The target is an Hfq-related domain-containing protein from an unclassified Synechococcus.

Target sequence: MGLLTYRFSLADRAVVTDFNTGIPSVRRLQKVIKDRETLEVKLNTGDVFVGQLRWQDPDCLCLADAEGRESLLWRSAIAFIKVRPQS

Starting nanobody, numbered sequentially along the chain: EVQLVESGGGLVQPGRSLTLSCAASGFTLSDYANGWYRQAPGKQRELVALISGGYTYYADSVKGRFTISRDNAKNSIYLQMNSLRPEDTALYYCAKGNTKTMNEYPERYAYWGQGTQVTVSS

Structure prediction before any mutation:
Amino acid sequence: MGLLTYRFSLADRAVVTDFNTGIPSVRRLQKVIKDRETLEVKLNTGDVFVGQLRWQDPDCLCLADAEGRESLLWRSAIAFIKVRPQS
Amino acid sequence: EVQLVESGGGLVQPGRSLTLSCAASGFTLSDYANGWYRQAPGKQRELVALISGGYTYYADSVKGRFTISRDNAKNSIYLQMNSLRPEDTALYYCAKGNTKTMNEYPERYAYWGQGTQVTVSS
Repeated sequence: MGLLTYRFSLADRAVVTDFNTGIPSVRRLQKVIKDRETLEVKLNTGDVFVGQLRWQDPDCLCLADAEGRESLLWRSAIAFIKVRPQS
Repeated sequence: EVQLVESGGGLVQPGRSLTLSCAASGFTLSDYANGWYRQAPGKQRELVALISGGYTYYADSVKGRFTISRDNAKNSIYLQMNSLRPEDTALYYCAKGNTKTMNEYPERYAYWGQGTQVTVSS
């Protein structure tokens, strides 16, 4: 019986294998999640979302409003983020 | 039919306070984003404050001085204006959004009141 060794090739590469948590913006948002800080997020459309950041991935931020409704915001649509002072 | 009626404007001295009211009818306030905008002579209509889903959003020029609030039982929104300055002089409008999503741009809103004048001068 032969052993089948795992082989890794370029054709098998997963599309979403990398999330660089060393980037300062990602680290700051990790702290926002941990500390349950409230964010103001301005989109390029002028839309404004205010809520707590639940999680993040390479492409998205998930914000929850005061009623617990979640919105997925694509990073590419965001103009800027402000972190509100904790009361 | 949708109606928004502003009241509470007037002439006040710098440093004083005013409370504006907006009575809404024909829709339930809590289903939408609502807010206050203002227009000074010769200027474009600009954001003052927005409210939706228990959260508020303010223009930088009024943060710490103005407070928006909502009374769902009275279907009304309010703007408490403290530490008023001459540059706050404007016609103040109440606006209704089309969704719960807040947007800072006045051209994204189709429903407005007639406005209430606030004049701040010595």

Every structure and binding outcome here comes from computational prediction, and none has been measured.

## Variant 1: K100Y

Does K100Y leave the target bound more firmly than the starting design does? No, less firmly, by prediction. In the binder's CDR3, K100 forms a salt bridge with target E67, although it also lies near the positive target R69. With tyrosine, the binder cannot be placed reliably, so blaming the missing charge is only an inference. The start remains our working design.

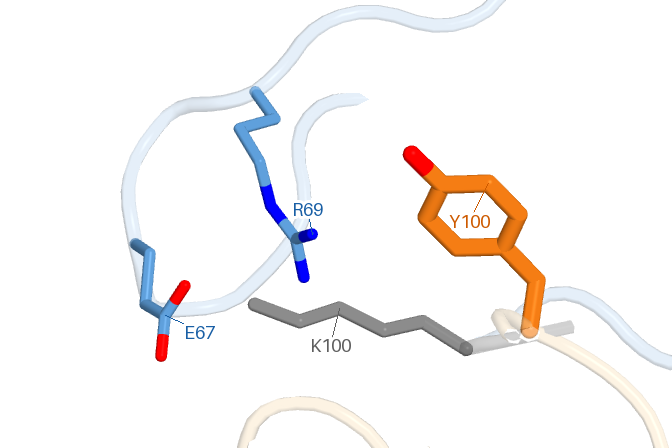
K100Y laid onto the earlier design's pose, with the old side chain gray, the new one orange, and target E67 and R69 blue. Throughout, dashed lines are the polar contacts of just the one model drawn; some don't hold up in repeat predictions, and the text doesn't count them.

## Variant 2: S30R

Would you say S30R loses or gains affinity? Neither, according to the prediction. S30, in the binder's CDR1, has no lasting contact with the target, and arginine only grazes target E67, apparently too little to matter. Serine stays.

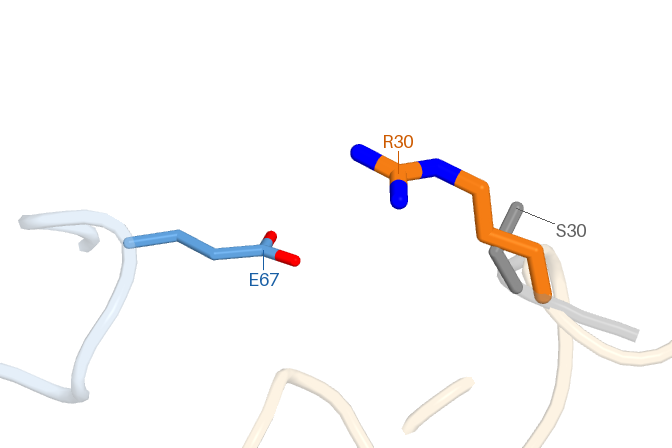
S30R beside target E67.

## Variant 3: E104A

Does E104A reduce the binder's affinity? No, predicted affinity stays about where it is. The binder's E104, in CDR3, rests against target K42 and forms a salt bridge with it. Alanine gives that up but keeps the backbone hydrogen bond to target G46.

Elsewhere, binder Y105 settles against target K42, binder M102 meets target V48, and binder Y55 hydrogen-bonds to the backbone of target A66, while binder T101 leaves target F49. The salt bridge may be dispensable, or these shifts may compensate. The mutation is not kept.

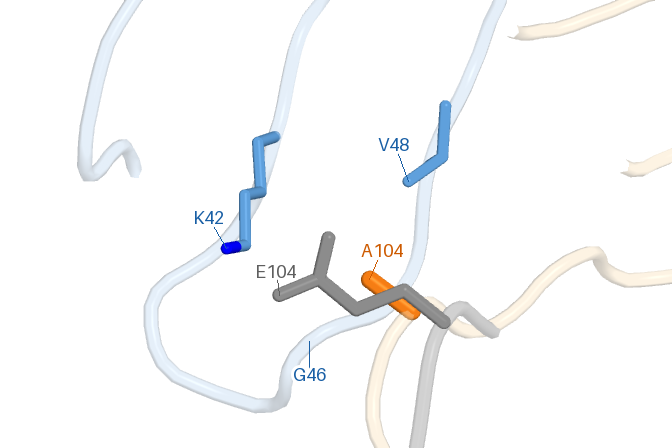
E104A with target K42, G46 and V48.

## Variant 4: N103Q

What verdict would you give N103Q? Unfavourable, since predicted binding goes down. The binder's N103, in CDR3, fits against target G46 and D47, hydrogen-bonding to D47 and to the backbone of target T45. Glutamine offers the same amide one carbon farther out, yet no dependable complex emerges. The extra length plausibly spoils a close fit, and asparagine stays.

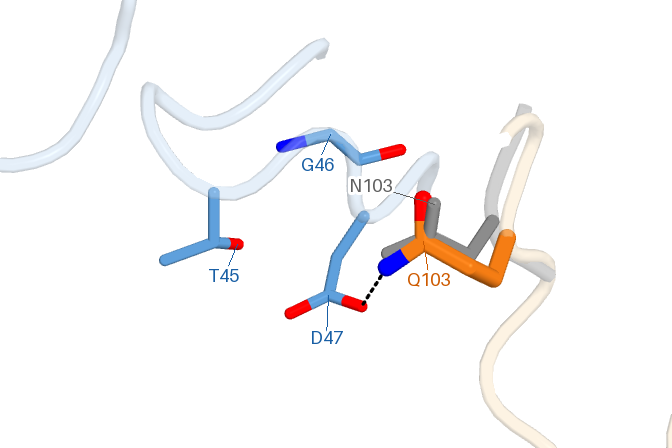
N103Q with target T45, G46 and D47.

## Variant 5: G53Q + Y55L + E104Q

Judge G53Q + Y55L + E104Q: does binding drop? Yes, it is predicted to drop. In the binder's CDR2, G53 brushes target A66 and E67, while Y55 lies across target T38, V50, G51, D65 and A66. The mutations add bulk at 53, remove the broad ring at 55, and neutralize the charge facing target K42. The resulting pose is uncertain, and we cannot single out a cause. None is kept.

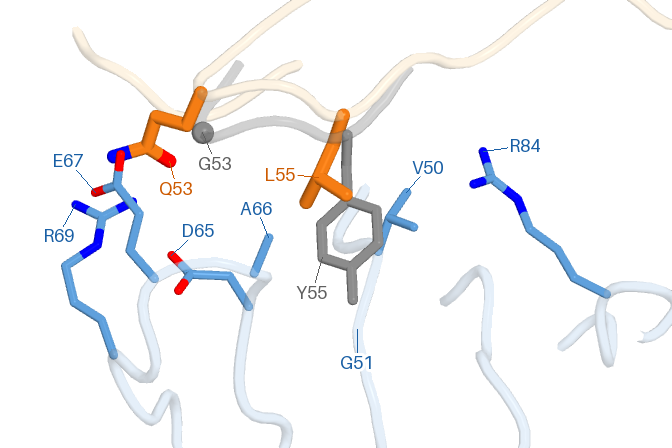
Y55L and G53Q among target V50, G51, D65, A66, E67, R69 and R84.

## Variant 6: N103Y

How should N103Y rank against the working design? Below it in predicted binding. A large ring replaces the small amide that hydrogen-bonds to target T45 and D47, and the binder finds no convincing placement. Since glutamine also fares worse, this site seems to prefer a compact polar side chain.

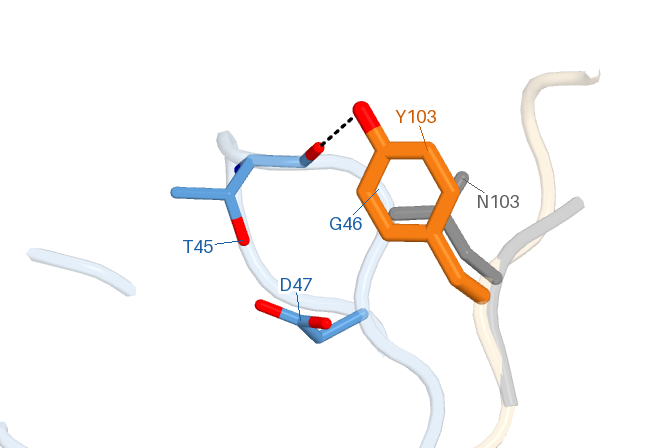
N103Y with target T45, G46 and D47.

## Variant 7: Y105S

Is the target held more firmly after Y105S? No, about as firmly, in the model. The binder's Y105, in CDR3, leans on target T45 and G46, whereas serine makes no persistent contact. The ring apparently brings little net benefit, a reminder that touching need not mean contributing. The working design is unchanged.

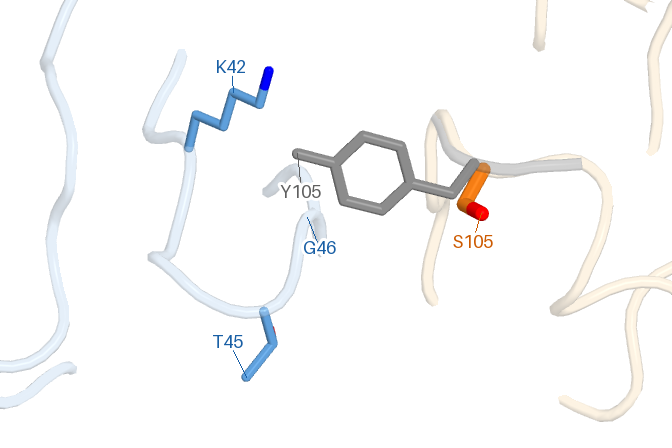
Y105S with target K42, T45 and G46.

## Variant 8: S30R + K100R + T101I

Does S30R + K100R + T101I lose or gain affinity? It gains predicted affinity. Binder R100 keeps the salt bridge to target E67, adds another to target D65, and lies against target R69 despite their like charges. Binder I101 covers target D47 and F49 as threonine does, and binder R30 just reaches target E67.

Arginine's broad charged tip can engage neighbouring carboxylates, which makes K100R an attractive explanation, but it is not tested alone. All three mutations enter the working design.

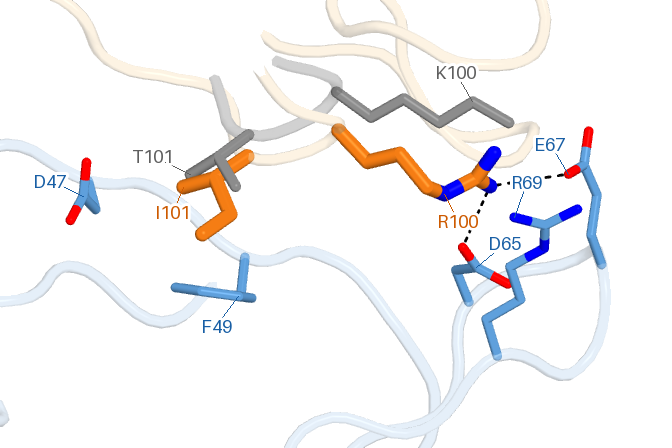
K100R and T101I with target D47, F49, D65, E67 and R69.

## Variant 9: G53A + Y57F + I101P

Does G53A + Y57F + I101P reduce affinity? Yes, the predicted reduction is large. In the working design, G53 shares a backbone hydrogen bond with target A66, and Y57, also in CDR2, rests on target E40 and V48 while hydrogen-bonding to target K42.

Alanine restricts the backbone, phenylalanine lacks the bonding hydroxyl, and proline could distort CDR3 where it meets target D47 and F49. Any of these might contribute, and there is no trustworthy pose to consult. All are dropped.

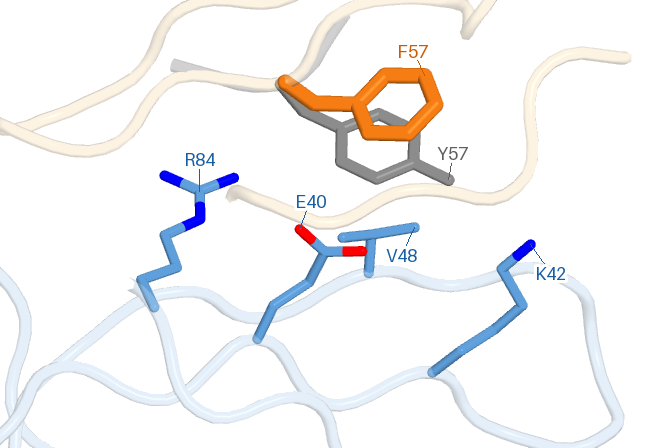
Y57F laid onto the earlier design's pose, with target E40, K42, V48 and R84.

## Variant 10: G53S + T56S + E104R

What is your verdict on G53S + T56S + E104R? Unfavourable, with computed binding going down. Binder S53 adds a hydrogen bond to target D65, and binder S56 preserves a backbone bond to target R84. Binder R104 keeps its backbone bond to target G46 and touches target V48, but now faces target K42 with a like charge. Repulsion could cost more than alanine's simple loss of the salt bridge, though the accompanying mutations prevent a firm conclusion. The working design stands.

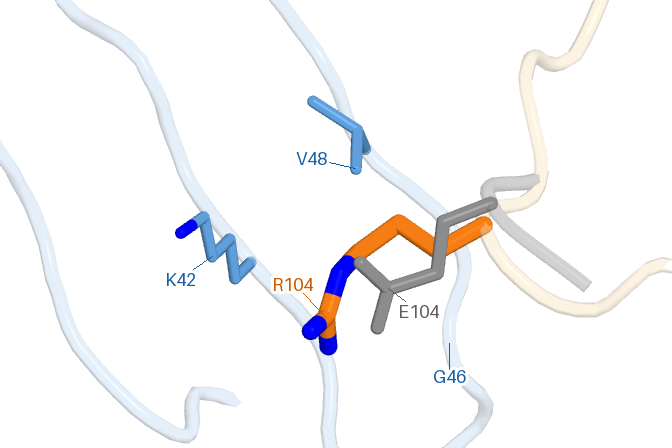
E104R with target K42, G46 and V48.

## Variant 11: T56G

Consider T56G: does binding drop? No, predicted binding climbs. This CDR2 position hydrogen-bonds to target R84 through its backbone, so the bond survives removal of the side chain. Meanwhile, binder Y57 gains contact with target V50, and the binder's framework D60 forms a salt bridge with target K82. Glycine's flexibility may let the neighbouring residues settle better. T56G joins the working design.

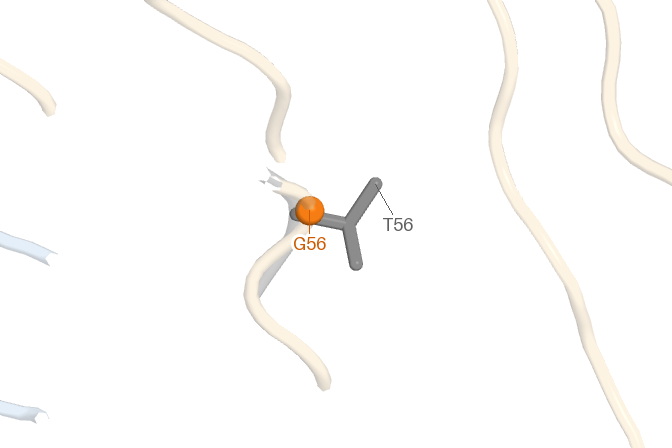
T56G, with no target residue near enough to be drawn.

## Variant 12: G53S

Where does G53S alone rank against the working design? Below it in modelled binding. Serine retains the backbone bond to target A66 and adds packing and a hydrogen bond with target D65. However, the binder's framework R70 loses its salt bridge to target E67. A side chain here may disturb its surroundings more than its own contacts repay, and glycine stays.

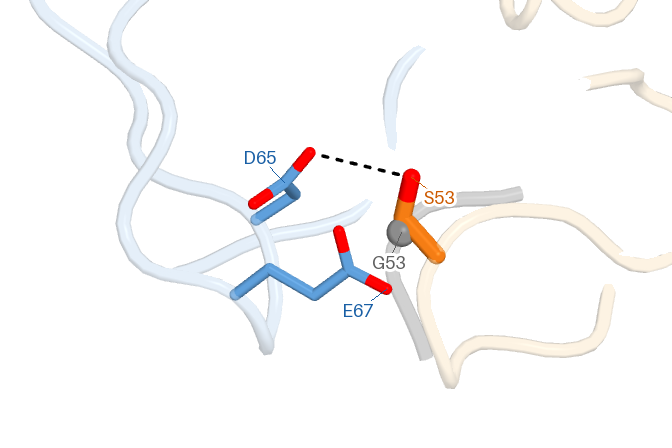
G53S with target D65 and E67.

## Variant 13: R30H

Does R30H give a firmer hold on the target? No, the predicted hold is much the same. In the working design, R30 now forms a salt bridge with target E67 while sitting near the positive target R69. Histidine instead touches that glutamate and hydrogen-bonds to it. Giving up both an attraction and a repulsion may roughly balance out. Arginine stays.

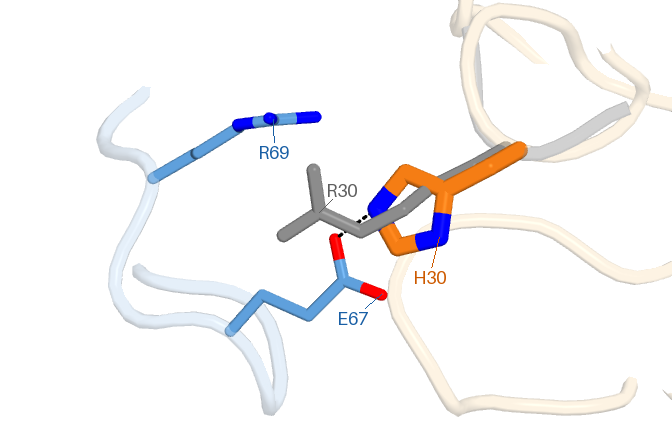
R30H with target E67 and R69.

## Variant 14: I101T

Is affinity lost or gained with I101T? Neither is predicted. This restores the binder's original threonine, which sits against target D47 and F49 just as isoleucine does. Both side chains branch near the backbone, so shape may matter more here than polarity. The result also suggests that T101I contributes little to the earlier joint gain. The working design keeps isoleucine.

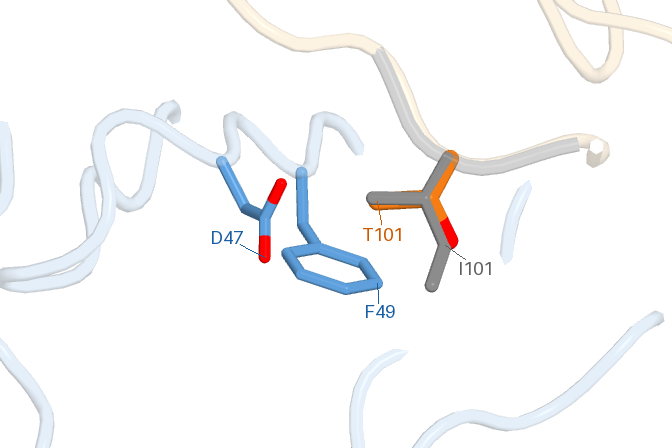
I101T with target D47 and F49.

## Variant 15: G54M

Does G54M weaken affinity? Yes, predicted affinity falls sharply. The binder's G54, in CDR2, only skims target A66 and E67. Methionine presses against target A66, but binder G53 loses its backbone bond to that residue, and binder R30 loses its salt bridge to target E67 and its proximity to target R69. The bulk probably displaces this edge of the interface, so glycine stays.

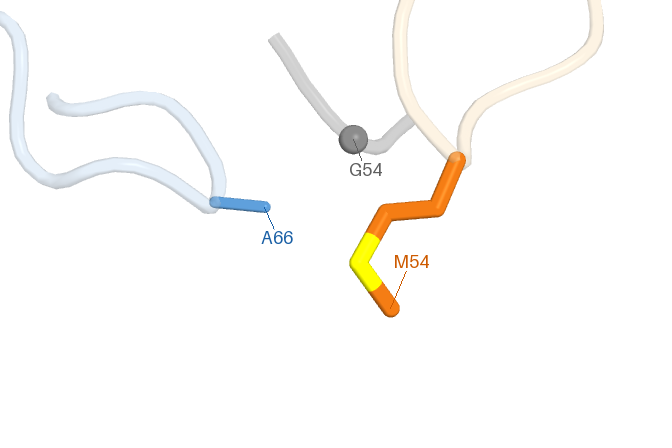
G54M beside target A66.

## Variant 16: G53K + R100I + Y105K

What verdict does G53K + R100I + Y105K deserve? Strongly unfavourable, as predicted binding goes far down. Binder K53 touches target D65 but loses the backbone bond to target A66. Binder I100 cannot form arginine's salt bridges to target D65 and E67, and binder R70 also loses its bridge to the latter. Binder K105 hardly reaches target T45 and G46. Disengagement from the acidic patch is a plausible cause, although no mutation is isolated. None is carried forward.

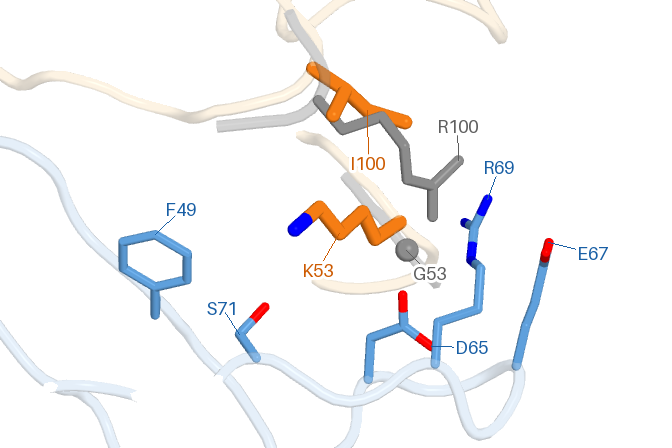
G53K and R100I with target F49, D65, E67, R69 and S71.

## Variant 17: Y105D

Judge Y105D: does binding fall? No, it rises in the prediction. Binder Y105 rests on target G46, while aspartate has no stable target contact. Binder N103 trades packing on target G46 for a hydrogen bond to its backbone, and binder R30 settles against target E67. However, binder Y57 leaves target V50, and binder D60 loses its bridge to target K82.

These mixed changes do not clearly explain the gain, though a negative charge might suit the neighbourhood of target K42. Y105D enters the working design.

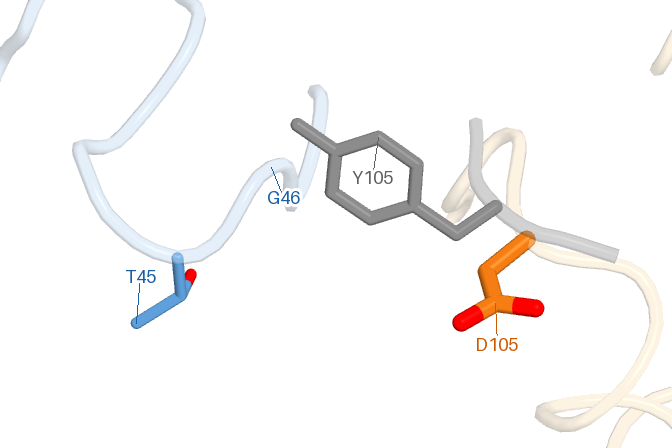
Y105D with target T45 and G46.

## Variant 18: G53K + Y57H + M102W

How would you rank G53K + Y57H + M102W against the working design? Far below it in predicted binding. The binder's M102, in CDR3, pairs its backbone with target V48 and lays its flexible side chain on target V48 and V50. Rigid tryptophan may not fit there, lysine may crowd target A66, and histidine may not reproduce tyrosine's contacts with target E40, K42 and V48. With no reliable complex, these remain conjectures, and the mutations are discarded.

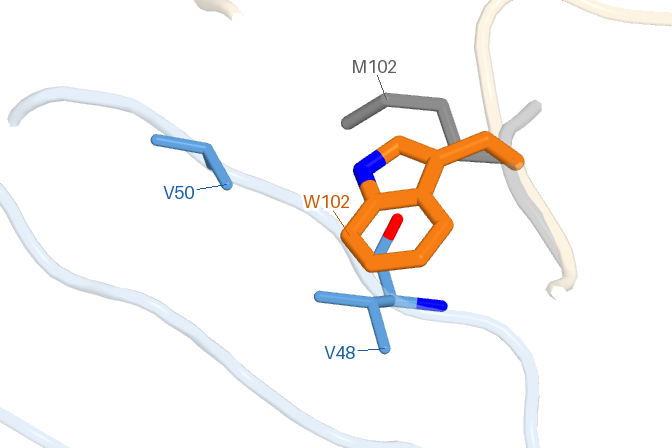
M102W with target V48 and V50.

## What this target wants from a binder

The best design carries S30R + T56G + K100R + T101I + Y105D and is predicted to bind far better than the start, with a confidently modelled interface.

Final sequence: EVQLVESGGGLVQPGRSLTLSCAASGFTLRDYANGWYRQAPGKQRELVALISGGYGYYADSVKGRFTISRDNAKNSIYLQMNSLRPEDTALYYCAKGNTRIMNEDPERYAYWGQGTQVTVSS

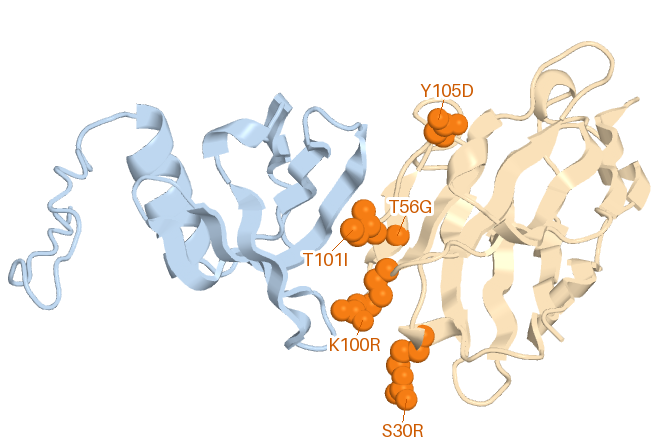
The whole final complex, with the target pale blue, the binder pale orange, and side chains that differ from the start as orange spheres.

In CDR2, the predictions favor aromatic side chains set among glycines. Binder Y55 spreads over the target surface around V50 and G51, while binder Y57 covers target E40 and V48, though neither tyrosine is mutated alone. Binder G53 and G56 bond through their backbones to target A66 and R84, respectively, and single mutations favor glycine at 53, 54 and 56.

In CDR3, the favored design keeps M102 along target V48 and V50 and the compact N103 beside target G46 and D47. A positive side chain seems preferred at binder position 100, near target D65 and E67, although in the final model R100 rests on target R69 without those salt bridges. Charge pairing there comes from binder D31, R70, E104 and R108, which meet target R69, E67, K42 and D47, respectively. Aspartate is favored at binder position 105, while 30 and 101 tolerate the alternatives tried singly, and 104 accepts alanine.

The predictions argue against adding side chains at binder positions 53 and 54, enlarging 103, removing the charge at 100 and, less certainly, placing a positive charge at 104 opposite target K42.